Q: What surface does this minibinder cover on its target, a bacterial TfoX/Sxy family protein?

The target is: MAVSSEYLDYLLEGLAPLGPVGVRRMFSGKGLFLDGMMFAIVIDDELWLKVDGENRPRFLARDLAPFSYQRAGKTATMNYYRAPEEALDSPDVLLDWARSALGAALRARAAQGNPRPPKPTRPRRSRLRT

The 80-residue starting binder is: SEEELKARILKKAFKLAAELFPDAVAREEAEFGGKPLTPEEKKFGKFMINYKIHKKLAKKGFKNVTMEDVKEIVKEVAKQ

Folding the sequences together gives this model.
């Protein structure tokens, strides 16, 4: 599962306006993190973005499918969907779709009863709450 | 019957992977300063391990796979 440095560099440069995006090797893939939340994964030079019920229609409208594999006659899927191809050609598109994924990650954290939602000492950096 | 063979091999492989998964989690946590993995990160780990096991078994061909092959592939993937 190789991820080229050129591919990863493009992603990180385009995502810089989100803040300090971290990359972490995760079980032979790469996870992209912001504020301790994984919002994207990179597998075999393909970008997959976190999805929940709120942003899924955007992906379905573009026929973007979830990451999946076949197991014992069934298809296993994850809540990460393929990024649109134009995101790899345009940092503005990449950033826009990544913000949607970060929104899904924020909602997932809030739904799990995270004792630290949002507001305290941080300025309005968390616009993705909407 | 070919689908039955595939299903049996995958069932055994994924069962062994589940047995090794706690060790895989411990290694991942140790690599990142001992911070516990979240439930989402664990789900991702299980998914990636099973995905890679399936991919390696399919490449070898389910008719050609021995149980020694299964054990070796699962241990290799879970260790990564």
């Amino acid at each position: 599962m190789a991820v080229s440095s050129e591919y990863l560099d493009y992603l990180l440069e385009g995502l810089a306006p989100l803040g300090p995006v971290g990359v972490r090797r995760m079980f032979s893939g790469k996870g992209l993190f912001l504020d301790g939340m994984m919002f994207a994964i990179v597998i075999d030079d393909e970008l997959w973005l976190k999805v929940d019920g709120e942003n899924r229609p955007r992906f379905l409208a573009r026929d973007l499918a979830p990451f999946s594999y076949q197991r014992a006659g069934k298809t296993a899927t994850m809540n990460y969907y393929r990024a649109p191809e134009e995101a790899l050609d345009s940092p503005d598109v990449l950033l826009d779709w990544a913000r949607s994924a970060l929104g899904a990650a924020l909602r997932a954290r809030a739904a799990q009863g995270n004792p630290r939602p949002p507001k305290p000492t941080r300025p309005r950096r968390s616009r993705l709450r909407t | 019957s070919e689908e039955e063979l595939k299903a049996r091999i995958l069932k055994k492989a994924f069962k062994l992977a589940a047995e090794l998964f706690p060790d895989a989690v411990a290694r991942e946590e140790a690599e990142f300063g001992g911070k516990p993995l979240t439930p989402e990160e664990k789900k991702f780990g299980k998914f990636m391990i099973n995905y890679k096991i399936h991919k390696k078994l399919a490449k070898k061909g389910f008719k050609n796979v021995t149980m020694e092959d299964v054990k070796e592939i699962v241990k290799e993937v879970a260790k990564q």

A: It covers several strands and their connecting loops. The target offers nonpolar side chains such as Met26, Phe27, Ile41, Phe67 and Met78, along with the charged Arg24, Arg25, Lys50 and Arg71. All structures and binding effects here are computed estimates, which only experiments could confirm.

Q: Each round mutates the incumbent, the best binder so far. Take asparagine 50 to proline, in the second helix, where the asparagine rests against target Tyr69. Does the variant lose or gain predicted affinity?

A: It loses a great deal, and no reliable bound arrangement emerges. Proline lacks the backbone hydrogen that a helix needs for its internal bonding, so it probably distorts this one.

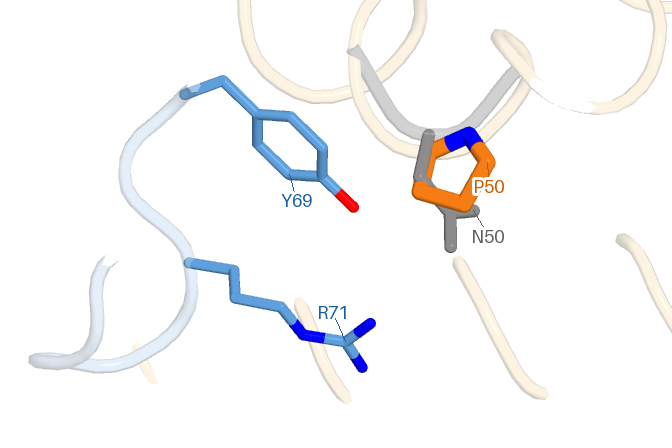
Asparagine 50 to proline, overlaid on the earlier pose near target Tyr69 and Arg71, with the old side chain gray, the new orange and target residues blue. Dashes in these pictures mark polar contacts in a single prediction; only those that persist from model to model count as bonds in the text.

Q: Binder Met48 touches target Ile43 and Phe67. Would methionine 48 to lysine disrupt binding?

A: Yes, severe disruption is predicted, and the binder's placement becomes uncertain. Burying a charge among those nonpolar side chains is the likely cost.

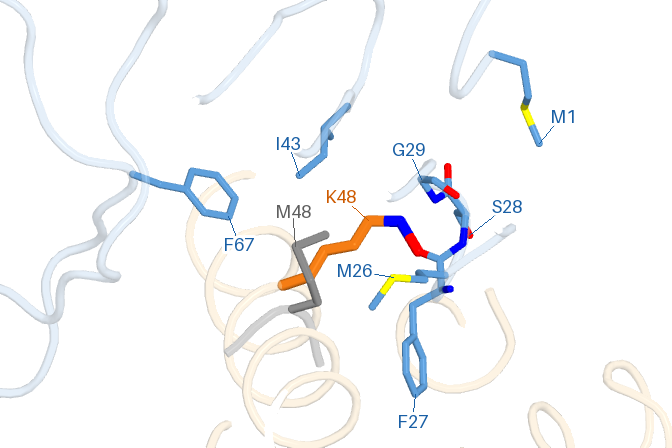
Methionine 48 to lysine, near target Phe27, Ile43 and Phe67.

Q: Binder Phe44 sits among target Met26, Met38, Ile41 and Met78, while binder Ile49 meets target Phe27. Does phenylalanine 44 to tryptophan, with isoleucine 49 to valine, leave binding intact?

A: No, it impairs predicted binding. With no trustworthy structure to inspect, I can't tell whether the larger ring, the shorter valine or their combination is responsible.

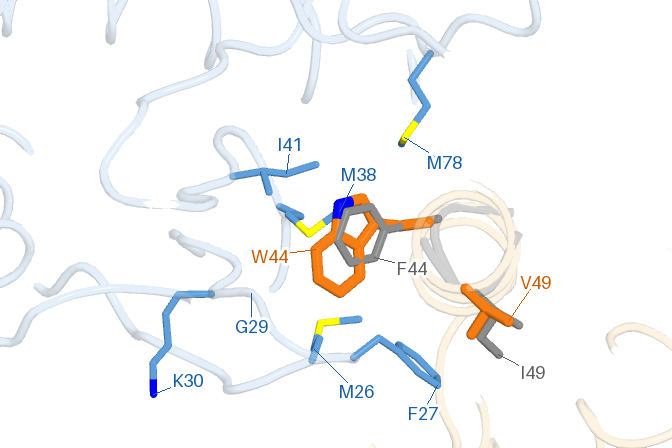
Phenylalanine 44 to tryptophan and isoleucine 49 to valine, near target Met26, Phe27, Ile41 and Met78.

Q: In the first helix, binder Lys6 only grazes target Gln70. What verdict would you give lysine 6 to glutamate?

A: Favourable; predicted binding goes up, and this becomes the incumbent. The glutamate lies against target Ala72 and hydrogen-bonds to its backbone. Binder His54 also reaches target Arg71, although contacts with target Phe67 and Tyr69 thin out. An acid probably suits this arginine-bearing stretch better than another positive charge.

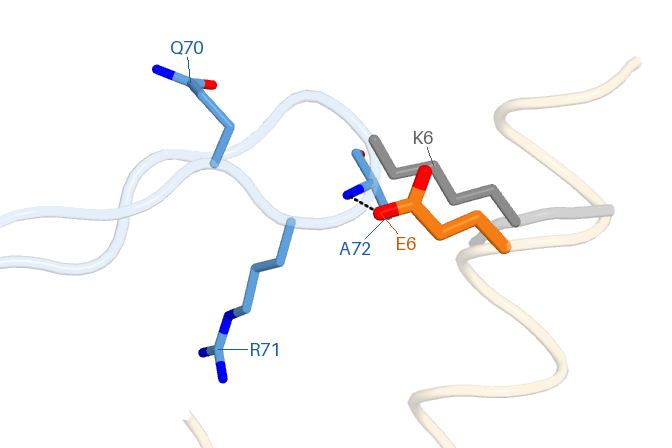
Lysine 6 to glutamate, near target Gln70, Arg71 and Ala72.

Q: Binder Glu3 touches target Ala72 and hydrogen-bonds to the Gly73 backbone. Binder Tyr51 lies on target Phe67 and Tyr69 and hydrogen-bonds to Asp44. With glutamate 3 to aspartate and tyrosine 51 to methionine, should we expect improvement?

A: Yes, improvement is expected, and both mutations carry forward. Their packing partners remain, though both hydrogen bonds go, as does binder Lys55's salt bridge to target Asp44. Binder Met48 regains target Phe67, and new contacts form with target Arg24 and Tyr80. Flexible methionine may let the helix settle better, but neither mutation is tested alone.

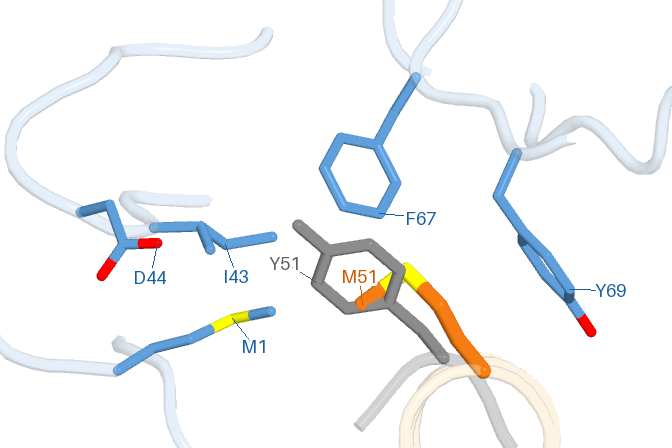
Tyrosine 51 to methionine, near target Asp44, Phe67 and Tyr69.

Q: Binder Glu6 holds target Ala72, and binder Met48 meets target Ile43 and Phe67. Does glutamate 6 to proline, with methionine 48 to valine, lose or gain affinity?

A: It loses heavily in the prediction. The binder shifts, the proline makes no lasting contact, and the valine meets target Phe27, Ser28 and Ile43 but misses Phe67. The lost hydrogen bond to target Ala72 and valine's shorter reach could both contribute.

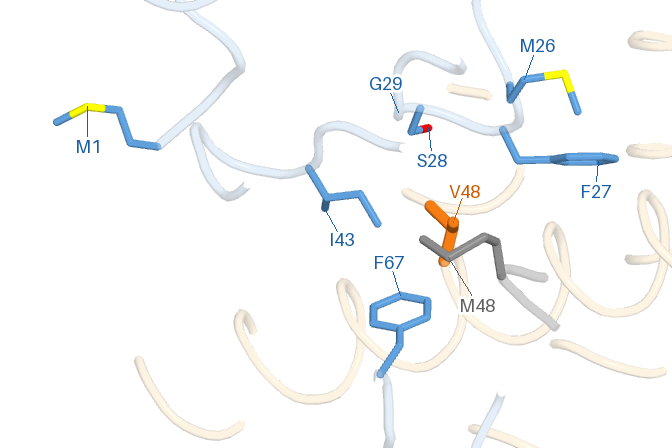
Methionine 48 to valine, near target Phe27, Ser28, Ile43 and Phe67.

Q: Binder Phe14 leans on target Arg71, and binder Phe44 occupies the target's methionine-rich patch. Would phenylalanine 14 to glutamate, with phenylalanine 44 to leucine, disrupt binding?

A: Yes, modelled binding is badly disrupted. The glutamate forms a salt bridge with target Arg71, but the leucine falls short of target Met26. A new charge pair apparently cannot make up for removing two aromatic rings.

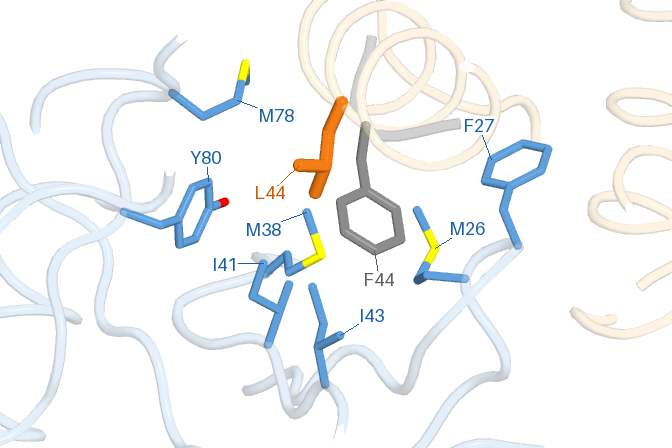
Phenylalanine 44 to leucine, near target Met26, Met38, Ile41 and Met78.

Q: Binder Glu40 pairs with target Lys50 and hydrogen-bonds to Tyr80, while binder Met51 covers target Phe67 and Tyr69. Does glutamate 40 to tyrosine, with methionine 51 to isoleucine, leave binding intact?

A: No, it greatly impairs predicted binding, leaving no dependable picture of the complex. Tyrosine cannot keep the salt bridge, and branched isoleucine may fit the aromatic surface poorly.

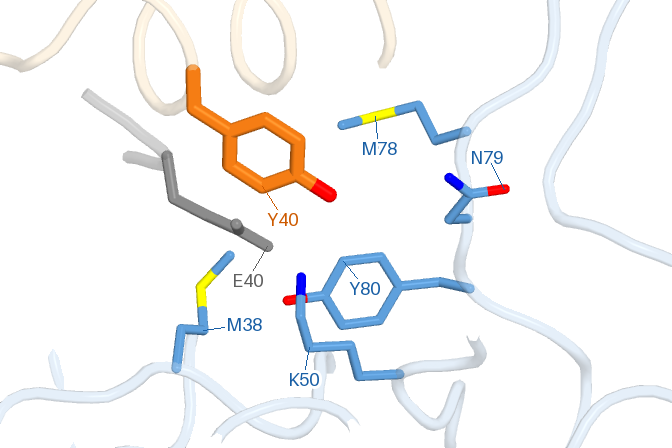
Glutamate 40 to tyrosine, near target Met38, Lys50 and Tyr80.

Q: Binder Ala24 brushes target Phe27, and binder Phe44 still meets target Met26, Met38, Ile41 and Met78. What is your verdict on alanine 24 to valine with phenylalanine 44 to tryptophan?

A: Favourable; computed binding rises, making this the incumbent. The valine remains marginal, while the tryptophan keeps the old partners and adds target Phe27, Gly29, Lys30 and Gly31. Glycines leave a strand's backbone exposed, plausibly making room for a broad ring. Still, tryptophan fared worse alongside valine 49 in the starting binder, so any benefit seems to depend on context.

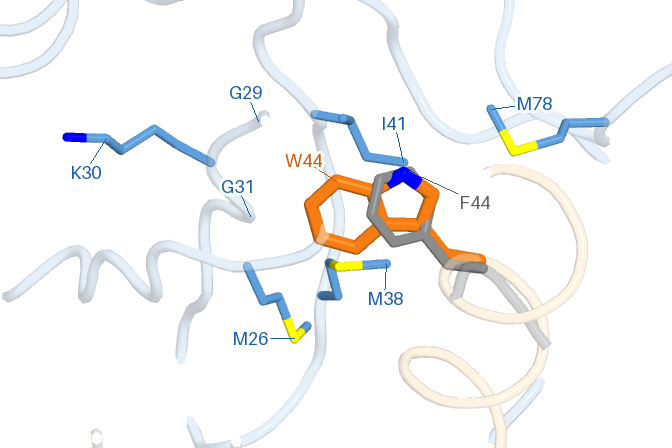
Phenylalanine 44 to tryptophan, near target Met26, Gly29, Lys30 and Gly31.

Q: Binder Asp3 touches target Ala72, and binder Phe47 nestles among target Phe67, Tyr69, Ala76, Thr77 and Met78. Should aspartate 3 to glutamate, with phenylalanine 47 to tyrosine, improve the binder?

A: No, expect a steep decline. Both keep their partners, and the tyrosine even adds a hydrogen bond to the backbone of target Ala76. The contacts don't explain this loss.

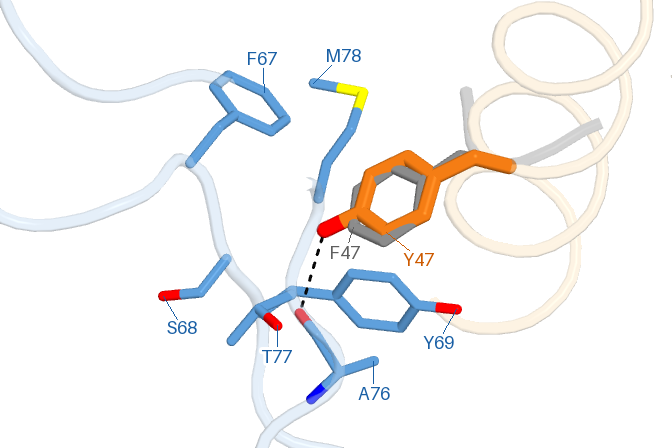
Phenylalanine 47 to tyrosine, near target Phe67, Tyr69, Ala76 and Met78.

Q: Binder Leu10 rests on target Arg71, and Leu37, in the binder's loop, on target Phe27. Is affinity lost or gained by leucine 10 to phenylalanine with leucine 37 to lysine?

A: Much predicted affinity is lost. The phenylalanine stays on target Arg71, but binder Phe14 loses it. The lysine leaves target Phe27, hydrogen-bonds to the Arg25 backbone and approaches Arg24. Charge repulsion and lost nonpolar contact are plausible causes.

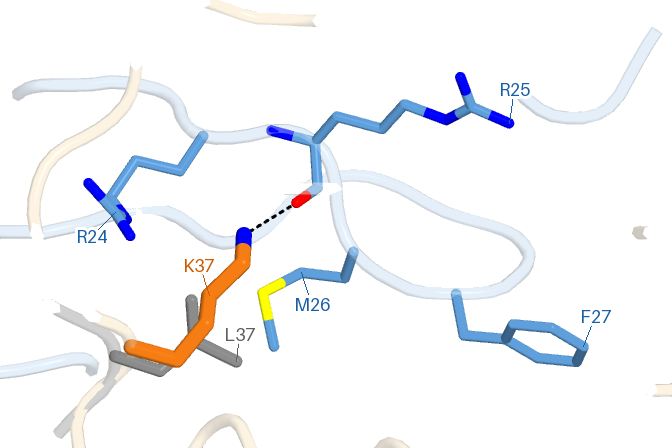
Leucine 37 to lysine, near target Arg24, Arg25 and Phe27.

Q: Binder Lys35 hydrogen-bonds through its backbone to target Arg24, and binder Lys52 hydrogen-bonds to target Ser28. Would lysine 35 to aspartate, with lysine 52 to histidine, disrupt binding?

A: No, predicted binding looks undisturbed, and the incumbent stays. The aspartate hardly reaches target Arg24, while the histidine keeps the bond to target Ser28 and adds Phe27. Small gains and losses seem to cancel.

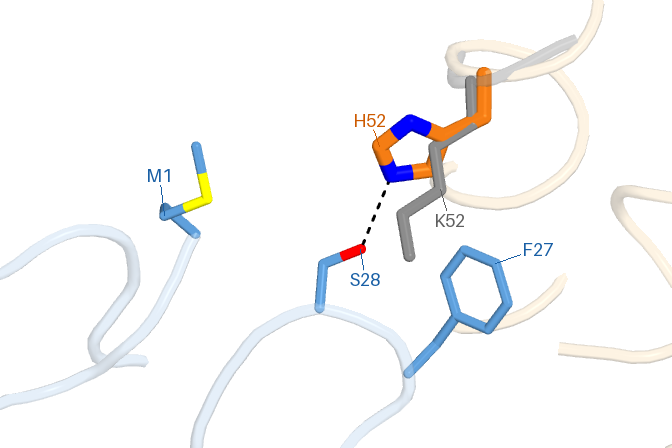
Lysine 52 to histidine, near target Met1, Phe27 and Ser28.

Q: Binder Met51 lies across target Phe67 and Tyr69. Does methionine 51 to glutamine leave binding intact?

A: No, it impairs modelled binding. Glutamine reaches the same rings, so the likely difference is polarity: its amide gives up contact with water for little in return.

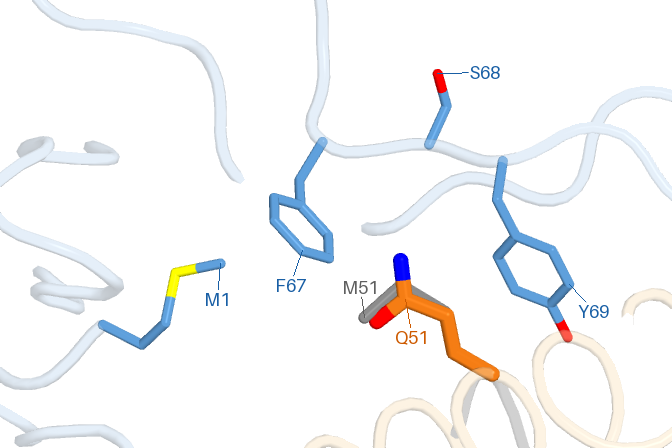
Methionine 51 to glutamine, near target Phe67 and Tyr69.

Q: Binder Asn50 now just skims target Tyr69 and Arg71, and binder Lys52 bonds to target Ser28. How would you judge asparagine 50 to phenylalanine with lysine 52 to arginine?

A: Unfavourable; predicted binding goes down. The ring gains no real contact, and the arginine keeps the same hydrogen bond. Binder Lys35 ends up near target Arg24, which may repel it, but the cause is unclear.

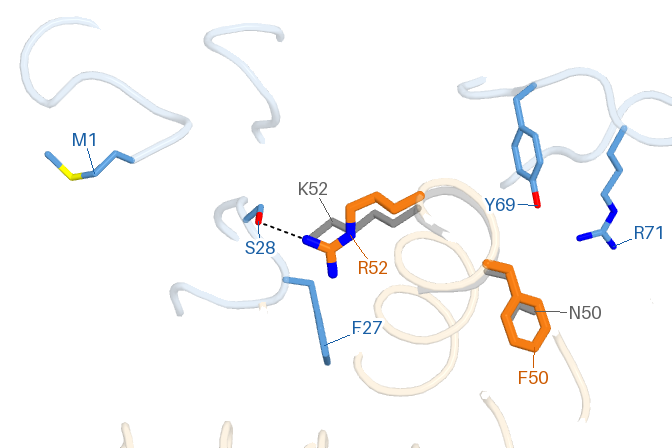
Lysine 52 to arginine and asparagine 50 to phenylalanine, near target Ser28, Tyr69 and Arg71.

Q: Binder Glu31 forms a salt bridge with target Arg25. Binder His54 touches target Tyr69 and Arg71 and hydrogen-bonds to the Gln70 backbone. Should we expect improvement from glutamate 31 to tyrosine with histidine 54 to aspartate?

A: No, expect a large decline. The tyrosine merely rests on target Arg25, and the aspartate keeps only target Tyr69. Binder Glu6 also loses its hydrogen bond. These polar losses probably outweigh a replacement salt bridge from binder Glu28 to target Arg25.

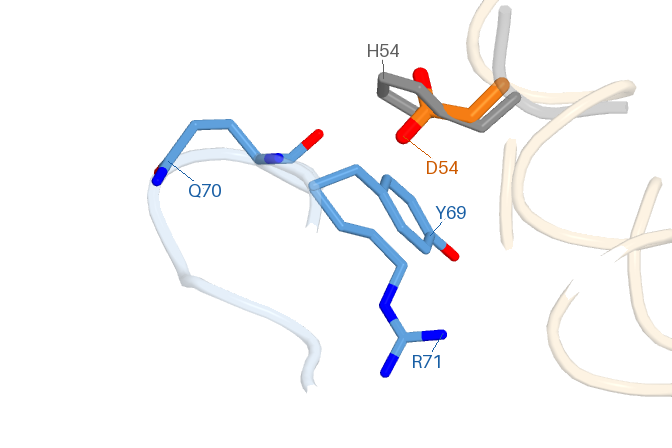
Histidine 54 to aspartate, near target Tyr69, Gln70 and Arg71.

Q: Binder Phe47 contacts target Phe67, Tyr69 and Ala76 through Met78. Does phenylalanine 47 to lysine lose or gain affinity?

A: It loses predicted affinity sharply, and the binder cannot be placed with confidence. A slender, charged chain is presumably a poor substitute for a flat ring in this largely nonpolar site.

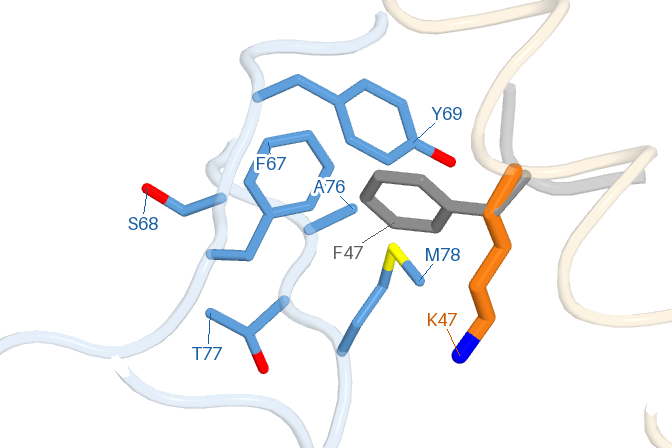
Phenylalanine 47 to lysine, near target Phe67, Tyr69 and Met78.

Q: Binder Phe14 and Phe32 lie against target Arg71 and Arg24, respectively. Would phenylalanine 14 to isoleucine, with phenylalanine 32 to leucine, disrupt binding?

A: Yes, computed binding weakens. Both replacements scarcely reach their arginines, and binder Leu10 loses target Arg71 too. Aromatic faces probably suit arginine's flat, charged end better than smaller branched chains do.

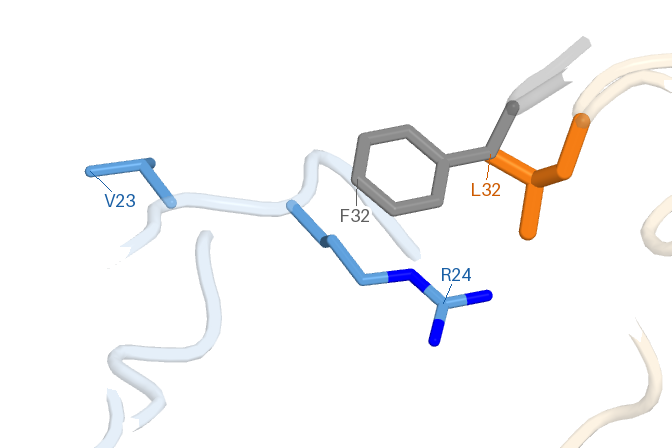
Phenylalanine 32 to leucine, near target Val23 and Arg24.

Q: Binder Glu6 engages target Arg71 and Ala72, and binder Trp44 spans the target's methionines and Gly29 through Gly31. Does glutamate 6 to lysine, with tryptophan 44 to phenylalanine, leave binding intact?

A: No, predicted binding suffers greatly. The lysine lacks the hydrogen bond to target Ala72, and the phenylalanine misses target Gly29, Lys30, Gly31 and Met38. This supports the earlier readings of both positions without separating their contributions.

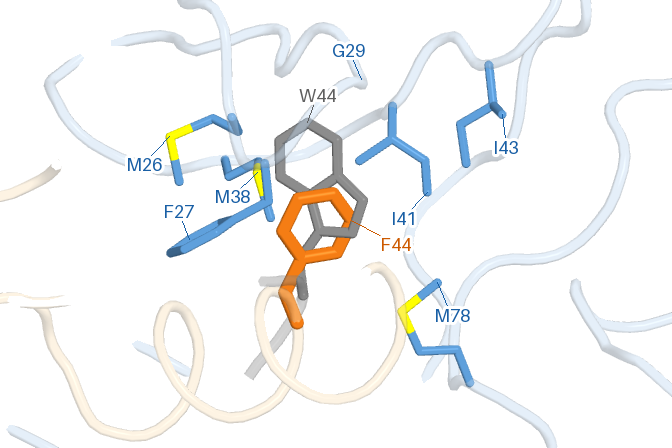
Tryptophan 44 to phenylalanine, near target Met26, Gly29, Met38 and Met78.

Q: Which design comes out best overall?

A: The incumbent from round nine: SEDELEARILKKAFKLAAELFPDVVAREEAEFGGKPLTPEEKKWGKFMINMKIHKKLAKKGFKNVTMEDVKEIVKEVAKQ

It carries glutamate 3 to aspartate, lysine 6 to glutamate, alanine 24 to valine, phenylalanine 44 to tryptophan and tyrosine 51 to methionine. It is predicted to bind far better than the start, with a confidently modelled interface.

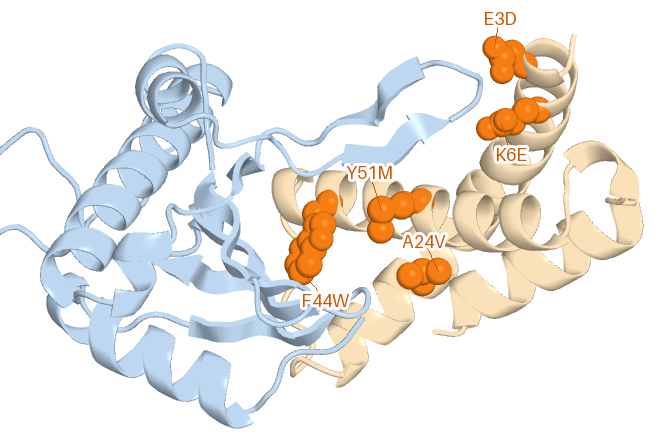
The final complex, with the target pale blue, the binder pale orange and side chains that differ from the start as orange spheres.

Q: What does this target want from a binder?

A: The predictions favour a nonpolar core on the binder's second helix: Trp44 over the target's methionines and glycines, with binder Phe47, Met48 and Met51 around target Phe67. Surrounding that core, they favour acids at binder positions 6, 31 and 40, near target Arg71, Arg25 and Lys50, respectively. They also favour keeping binder Phe14 and Phe32 against arginines, binder Leu37 on target Phe27, and binder His54 bonded to the target's backbone. Many of these preferences rest on paired mutations, so they are tentative.

The predictions argue against proline within the binder's helices, lysine at 47 or 48, a polar amide at 51 and positive charge beside target Arg24. An extra hydrogen bond or salt bridge is no guarantee of better predicted binding, especially when nonpolar packing is lost with it.